# Tuning a minibinder against a DUF4377 protein

The target is a DUF4377 domain-containing protein from Salegentibacter: MKKILPVLISIFFVACSKDDDSKNIPITEENIVISQNEIYEYDLEFPGDEDGFSITRQAVNCEISKIEQDSITGNFIYTYKPEAGFTGTDTVEITHNAYSISRDEAYNVRIIRINIEARK

The starting design is a 64-residue minibinder: MLTEEEIEILKERKKELQEKAGLSITFNDYGGKIAFIDEKNNSAWGLRFFKKKFKKKLKKILKQ

Structure prediction before any mutation:
Amino acid sequence: MKKILPVLISIFFVACSKDDDSKNIPITEENIVISQNEIYEYDLEFPGDEDGFSITRQAVNCEISKIEQDSITGNFIYTYKPEAGFTGTDTVEITHNAYSISRDEAYNVRIIRINIEARK
Amino acid sequence: MLTEEEIEILKERKKELQEKAGLSITFNDYGGKIAFIDEKNNSAWGLRFFKKKFKKKLKKILKQ
């Protein structure tokens, strides 16, 4: 029984900045359908100078899956394009991070989960 | 909202951040929304994310 306990404890203790995200981190879930030739864009906007976005679960069946800054608006844009010939479901998770002055550390605000179905 | 002087300081530090942490600094054409983006385009952060307590977080990034 000790083997199971150390594994679970180790997982929680290793995530030092993750201890602050222990409870009700909201998940915004999007389900979209695109053709396999289509480029999908998600406007993350500009979250403010104290905030950021990270891809924390990367899409797998894609030619493009990235975050850039739009040079005109300054908004962050997530872009997805399926791998050539791919049909089926792909998933990406993007985490919104913010800086907490009172905790003197970054924390997670919410997770955006995008489920992408690519069709012929 | 950023002054010309602040922008120049960020440009001087851009090379250091790219070399040590793989971060790019970007500027938009409308109002100076400045971001750091990693070289693999997996993350993007606002300029002040590294505020008062940024030294610990920045040290970790720069030592990678």

The binder grips the target largely through backbone hydrogen bonds. Binder residues 42 to 49 run along the target from I55 to an acidic stretch, D49 to D51. Nearby, the binder's first two strands cover target K66 to F76 and reach target F46.

Every structure and binding effect here comes from computer prediction, and none is measured. Each step makes substitutions in the parent sequence, the best design so far.

## Step 1: N42L and K53N

The likely effect of N42L with K53N is that predicted binding gets far weaker. Binder N42, in a loop, shares a backbone hydrogen bond with target I55, while binder K53 only grazes target Y99. The variant cannot be placed reliably on the target. Leucine could make the same backbone bond, so the contacts leave the loss unexplained. The parent stays.

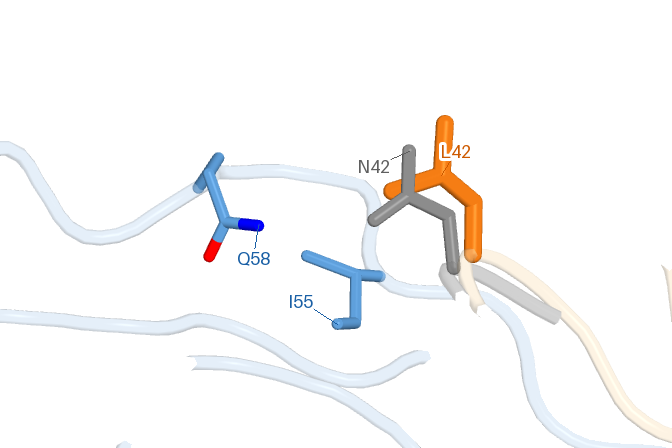
N42L near target I55 and Q58, with the old side chain gray, the new one orange and target residues blue. Throughout, dashed lines are the polar contacts of just the one model drawn; the description keeps to bonds found in a majority of the models.

## Step 2: K33Y and K52L

The way I read the prediction, K33Y with K52L is a large loss for binding. Binder K33 lies against target F46 and G74 and hydrogen bonds with Q69 and T73, whereas binder K52 hardly reaches target Y99. No dependable binding mode emerges, perhaps because tyrosine cannot reproduce the lysine's fit. Both substitutions are dropped.

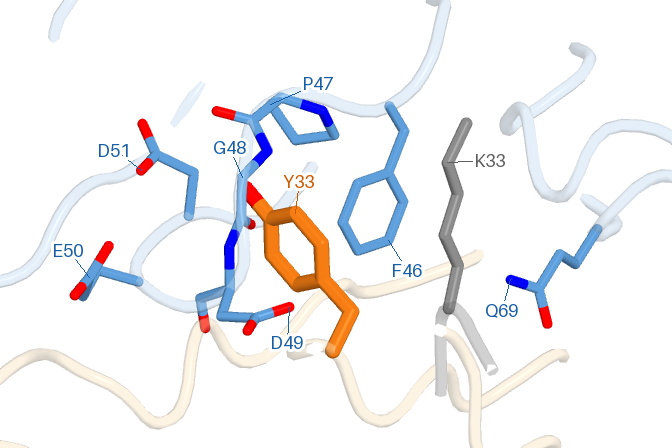
K33Y laid onto the parent's pose, near target F46, D49 and Q69.

## Step 3: K33Y and F49M

The expected effect of K33Y with F49M on affinity is strongly detrimental. Besides replacing K33, this removes a binder ring that rests on target E50, D51, N97, A98, Y99 and A106. Two well-connected positions change at once, and the resulting complex is too uncertain to divide the blame. The parent is unchanged.

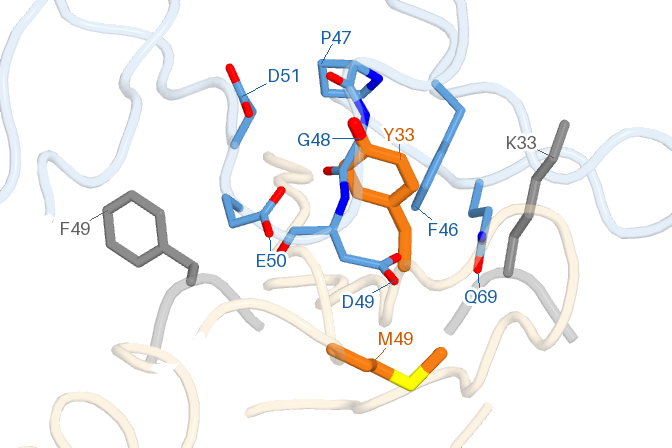
F49M and K33Y overlaid on the parent's pose, with target F46 to D51 and Q69.

## Step 4: G46H and K52F

G46H with K52F is predicted to weaken binding. Binder G46 makes a backbone hydrogen bond with target D51, while binder K52 is peripheral. Glycine allows close approaches and unusual backbone angles, which histidine may disrupt, though the variant gives no trustworthy structure to check. Neither substitution is kept.

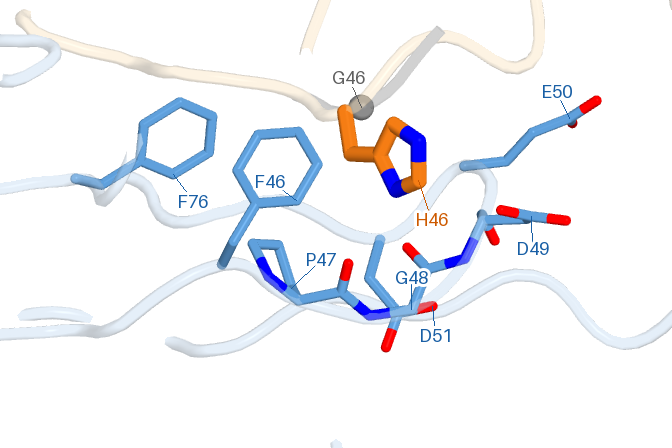
G46H beside target F46 to D51 and F76.

## Step 5: G46P and F49A

I see G46P with F49A as a loss for predicted binding. Proline restricts the binder loop beside target D51 and has no backbone NH to donate, while alanine gives up the broad surface of binder F49. Either could explain why the variant finds no convincing placement, and it is set aside.

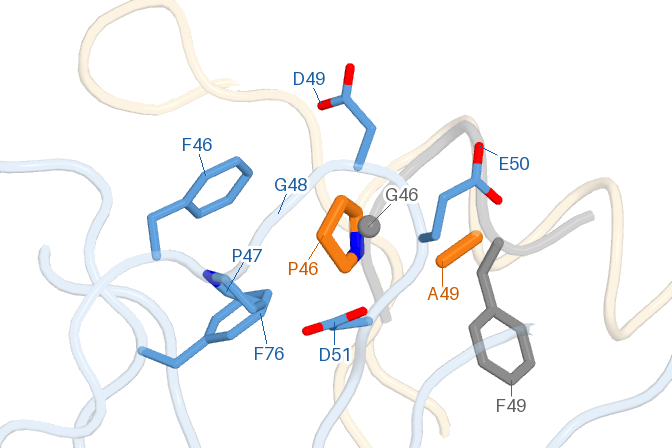
F49A and G46P, with target F46 to D51 and F76.

## Step 6: I37R and F49L

Essentially no effect on affinity is expected from I37R with F49L. Binder L49 keeps the backbone bond to target D49 and most of the ring's neighbors, suggesting an aromatic is optional. Binder R37 loses the isoleucine's packing against target E68 and Q69. The binder shifts, trading hydrogen bonds to target Q69 and S71 for one to N75. The parent stays.

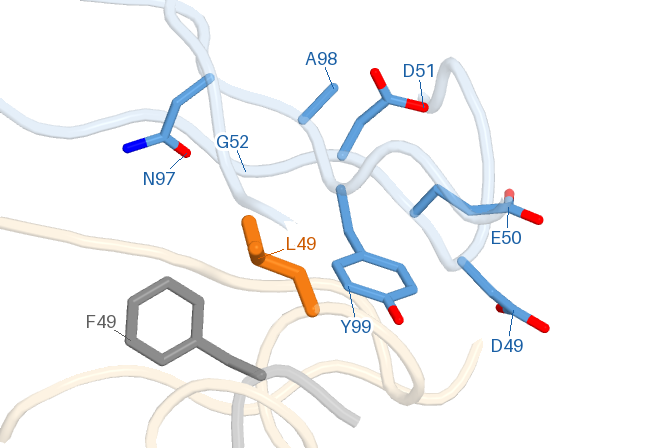
F49L near target E50, D51, N97 and Y99, with the old binder laid onto the new pose.

## Step 7: A44R and K51N

With A44R and K51N, modelled binding gets far weaker. Binder A44 pairs with the backbone of target F53 and tucks its methyl against F76, while binder K51 just brushes target Y99. Arginine plausibly crowds the strand pairing, but the variant's position is unresolved. It is discarded.

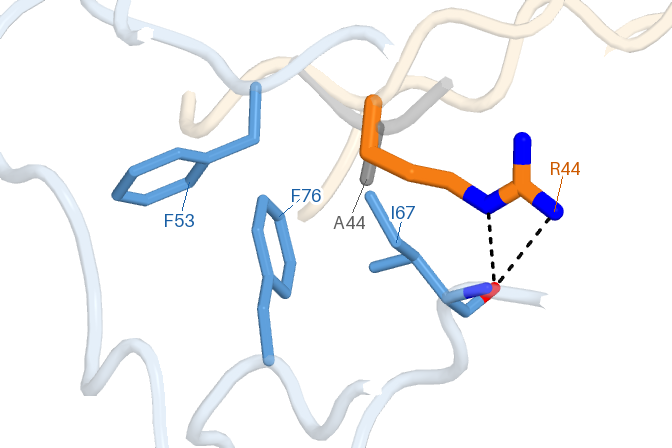
A44R among target F53, I67 and F76.

## Step 8: N28S and K33S

As I read it, N28S with K33S is a predicted loss for binding. Both original residues touch target G74, and the lysine also reaches target F46 and the backbone of T73. Serine may be too short to replace them. No reliable complex forms in the model, and the parent stands.

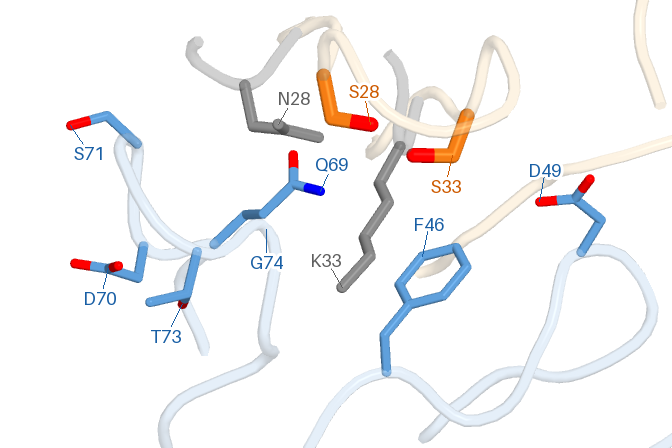
K33S and N28S placed on the parent's pose, near target F46, Q69, T73 and G74.

## Step 9: D29E and Y30R

The expected effect of D29E with Y30R on affinity is beneficial. On the binder's first strand, E29 retains the backbone bond to target S71 and, being one carbon longer, now lies against target I72. Binder Y30 had touched I72, but R30 has no consistent partner in this model. That exchange does not clearly explain the gain. The variant becomes the parent sequence.

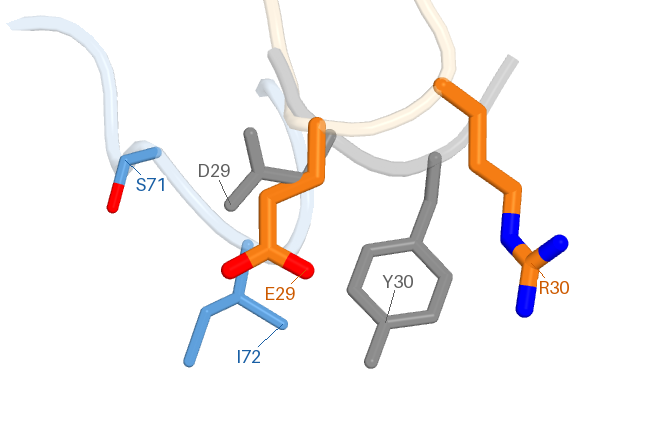
D29E and Y30R beside target S71 and I72.

## Step 10: L47Q and F49N

The likely effect of L47Q with F49N is stronger predicted binding. Binder Q47 settles against target D49, which the leucine only skims in the parent. Binder N49 gives up target A98, Y99 and A106 but adds hydrogen bonds to N97 and the backbone of E50. This polar patch may reward well-placed hydrogen bonds more than hydrophobic coverage. Both substitutions carry forward.

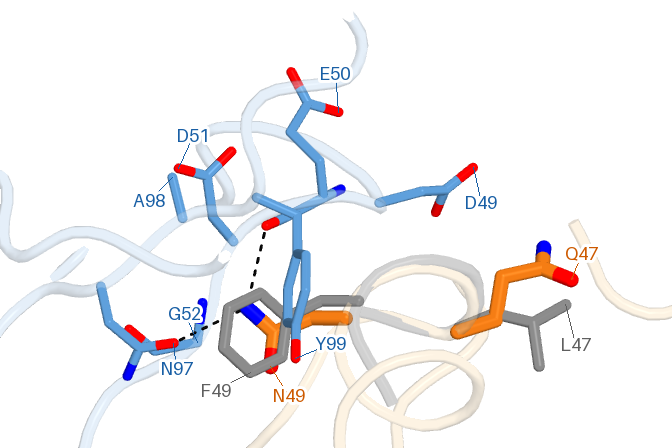
F49N and L47Q, with target D49, E50, D51 and N97.

## Step 11: S43K and R48N

To my eye, S43K with R48N is a loss for modelled binding. Binder K43 still touches target S54 but lacks the serine's hydrogen bond. Binder N48 gains a hydrogen bond to target E50, yet loses target I101 and removes a positive charge beside two acids. Binder N41 also loses its backbone pairing with target I67. The parent is retained.

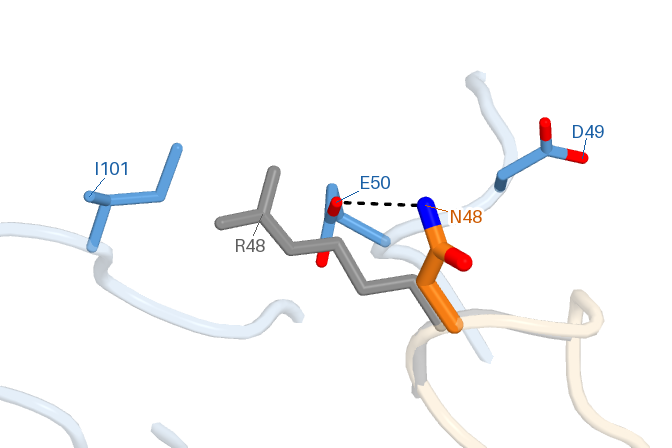
R48N near target D49, E50 and I101.

## Step 12: K33N and A35V

The computed effect of K33N with A35V on affinity is detrimental. Binder N33 hydrogen bonds to the backbone of target G74 instead of T73, and binder V35 touches target Q69 as well as F76. The binder moves, making new first-strand contacts but losing those that its R30 makes with target Q69 and D70 in the current parent. This looks like a poor trade, and it is not kept.

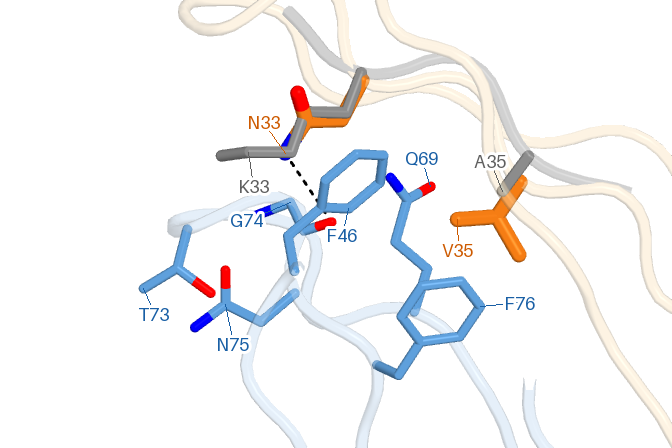
K33N and A35V, with target F46, Q69, T73, G74 and F76.

## Step 13: I37V and K52M

I37V with K52M is predicted to strengthen binding. Binder V37 withdraws from target E68 and Q69 and only grazes I67. Binder M52 rests on target Y99, as the lysine does in the current parent, but forfeits a salt bridge with target D104. Methionine suits an aromatic neighbor, though the contacts alone do not explain the gain. Both substitutions join the parent sequence.

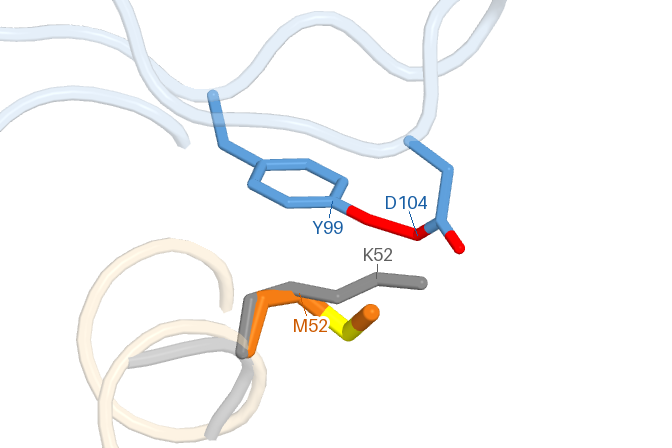
K52M beside target Y99 and D104.

## Step 14: G31M and K33Q

I read G31M with K33Q as a large predicted loss for binding. Binder G31 sits in a loop skimming target S71 to G74, where methionine may not fit. Glutamine keeps much of the lysine's length but loses its charge. With no credible placement for the variant, the two effects cannot be separated, and the parent stays.

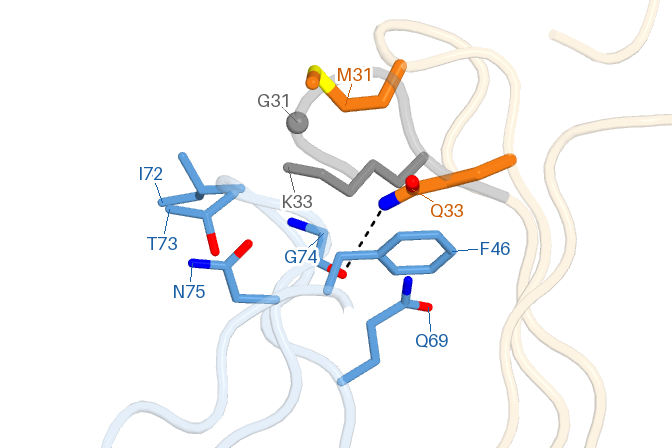
K33Q and G31M near target F46, Q69 and I72 to N75.

## Step 15: N28L and N49W

The expected effect of N28L with N49W on affinity is strongly detrimental. Binder L28 makes fuller contact with target Q69. Binder W49 covers target A98, Y99 and A106 and still hydrogen bonds to N97, but loses the bond to the E50 backbone. That bond may matter, though the contacts hardly account for so large a drop. The pair is rejected.

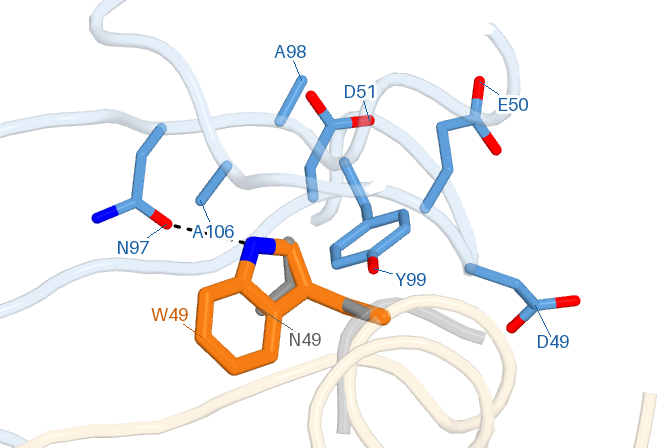
N49W among target E50, D51, N97, Y99 and A106.

## Step 16: K33N and A35V

On the current parent, K33N with A35V makes predicted binding far weaker. This time binder N33 holds no stable contact, while binder V35 touches target F46 and F76. Binder R30 again loses target Q69 and D70. The valine's added contact apparently cannot cover these losses, and the parent stays.

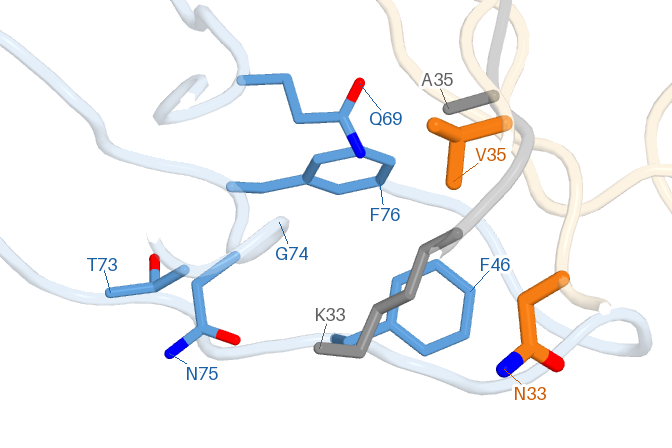
K33N and A35V beside target F46, Q69, G74 and F76.

## What this target wants from a binder

The best design is the one from step 13: MLTEEEIEILKERKKELQEKAGLSITFNERGGKIAFVDEKNNSAWGQRNFKMKFKKKLKKILKQ

It carries D29E, Y30R, I37V, L47Q, F49N and K52M. Its interface is confidently modelled, and it is predicted to bind far better than the start.

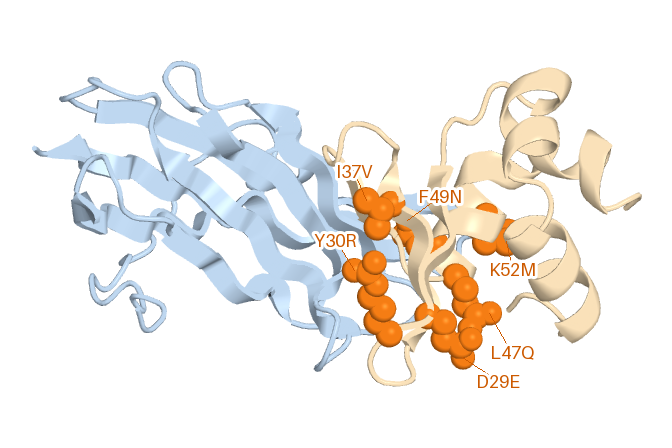
The final complex, with the target pale blue, the binder pale orange and side chains that differ from the start as orange spheres.

Substitutions always come in pairs here, so preferences at single positions are inferences. The predictions favor preserving the backbone hydrogen bonds from binder positions 41, 42, 44, 46, 48 and 49, with small residues at A44 and G46. They also favor lysine at binder position 33, spanning target F46 and the T73 loop: every variant that replaces it fares worse. Beside it, binder R30 ends up against target Q69 to S71, and binder A35 against target F76.

At the target's acidic stretch, the predictions favor polar binder side chains: Q47, a positive R48, and N49 bonding to target E50 and N97. On either side, binder S43 hydrogen bonds to target S54 and binder M52 offers target Y99 a flexible nonpolar partner. They argue against bulk along the paired backbone, against replacing binder G31 or N42, and against tryptophan at binder position 49, despite its wider contact.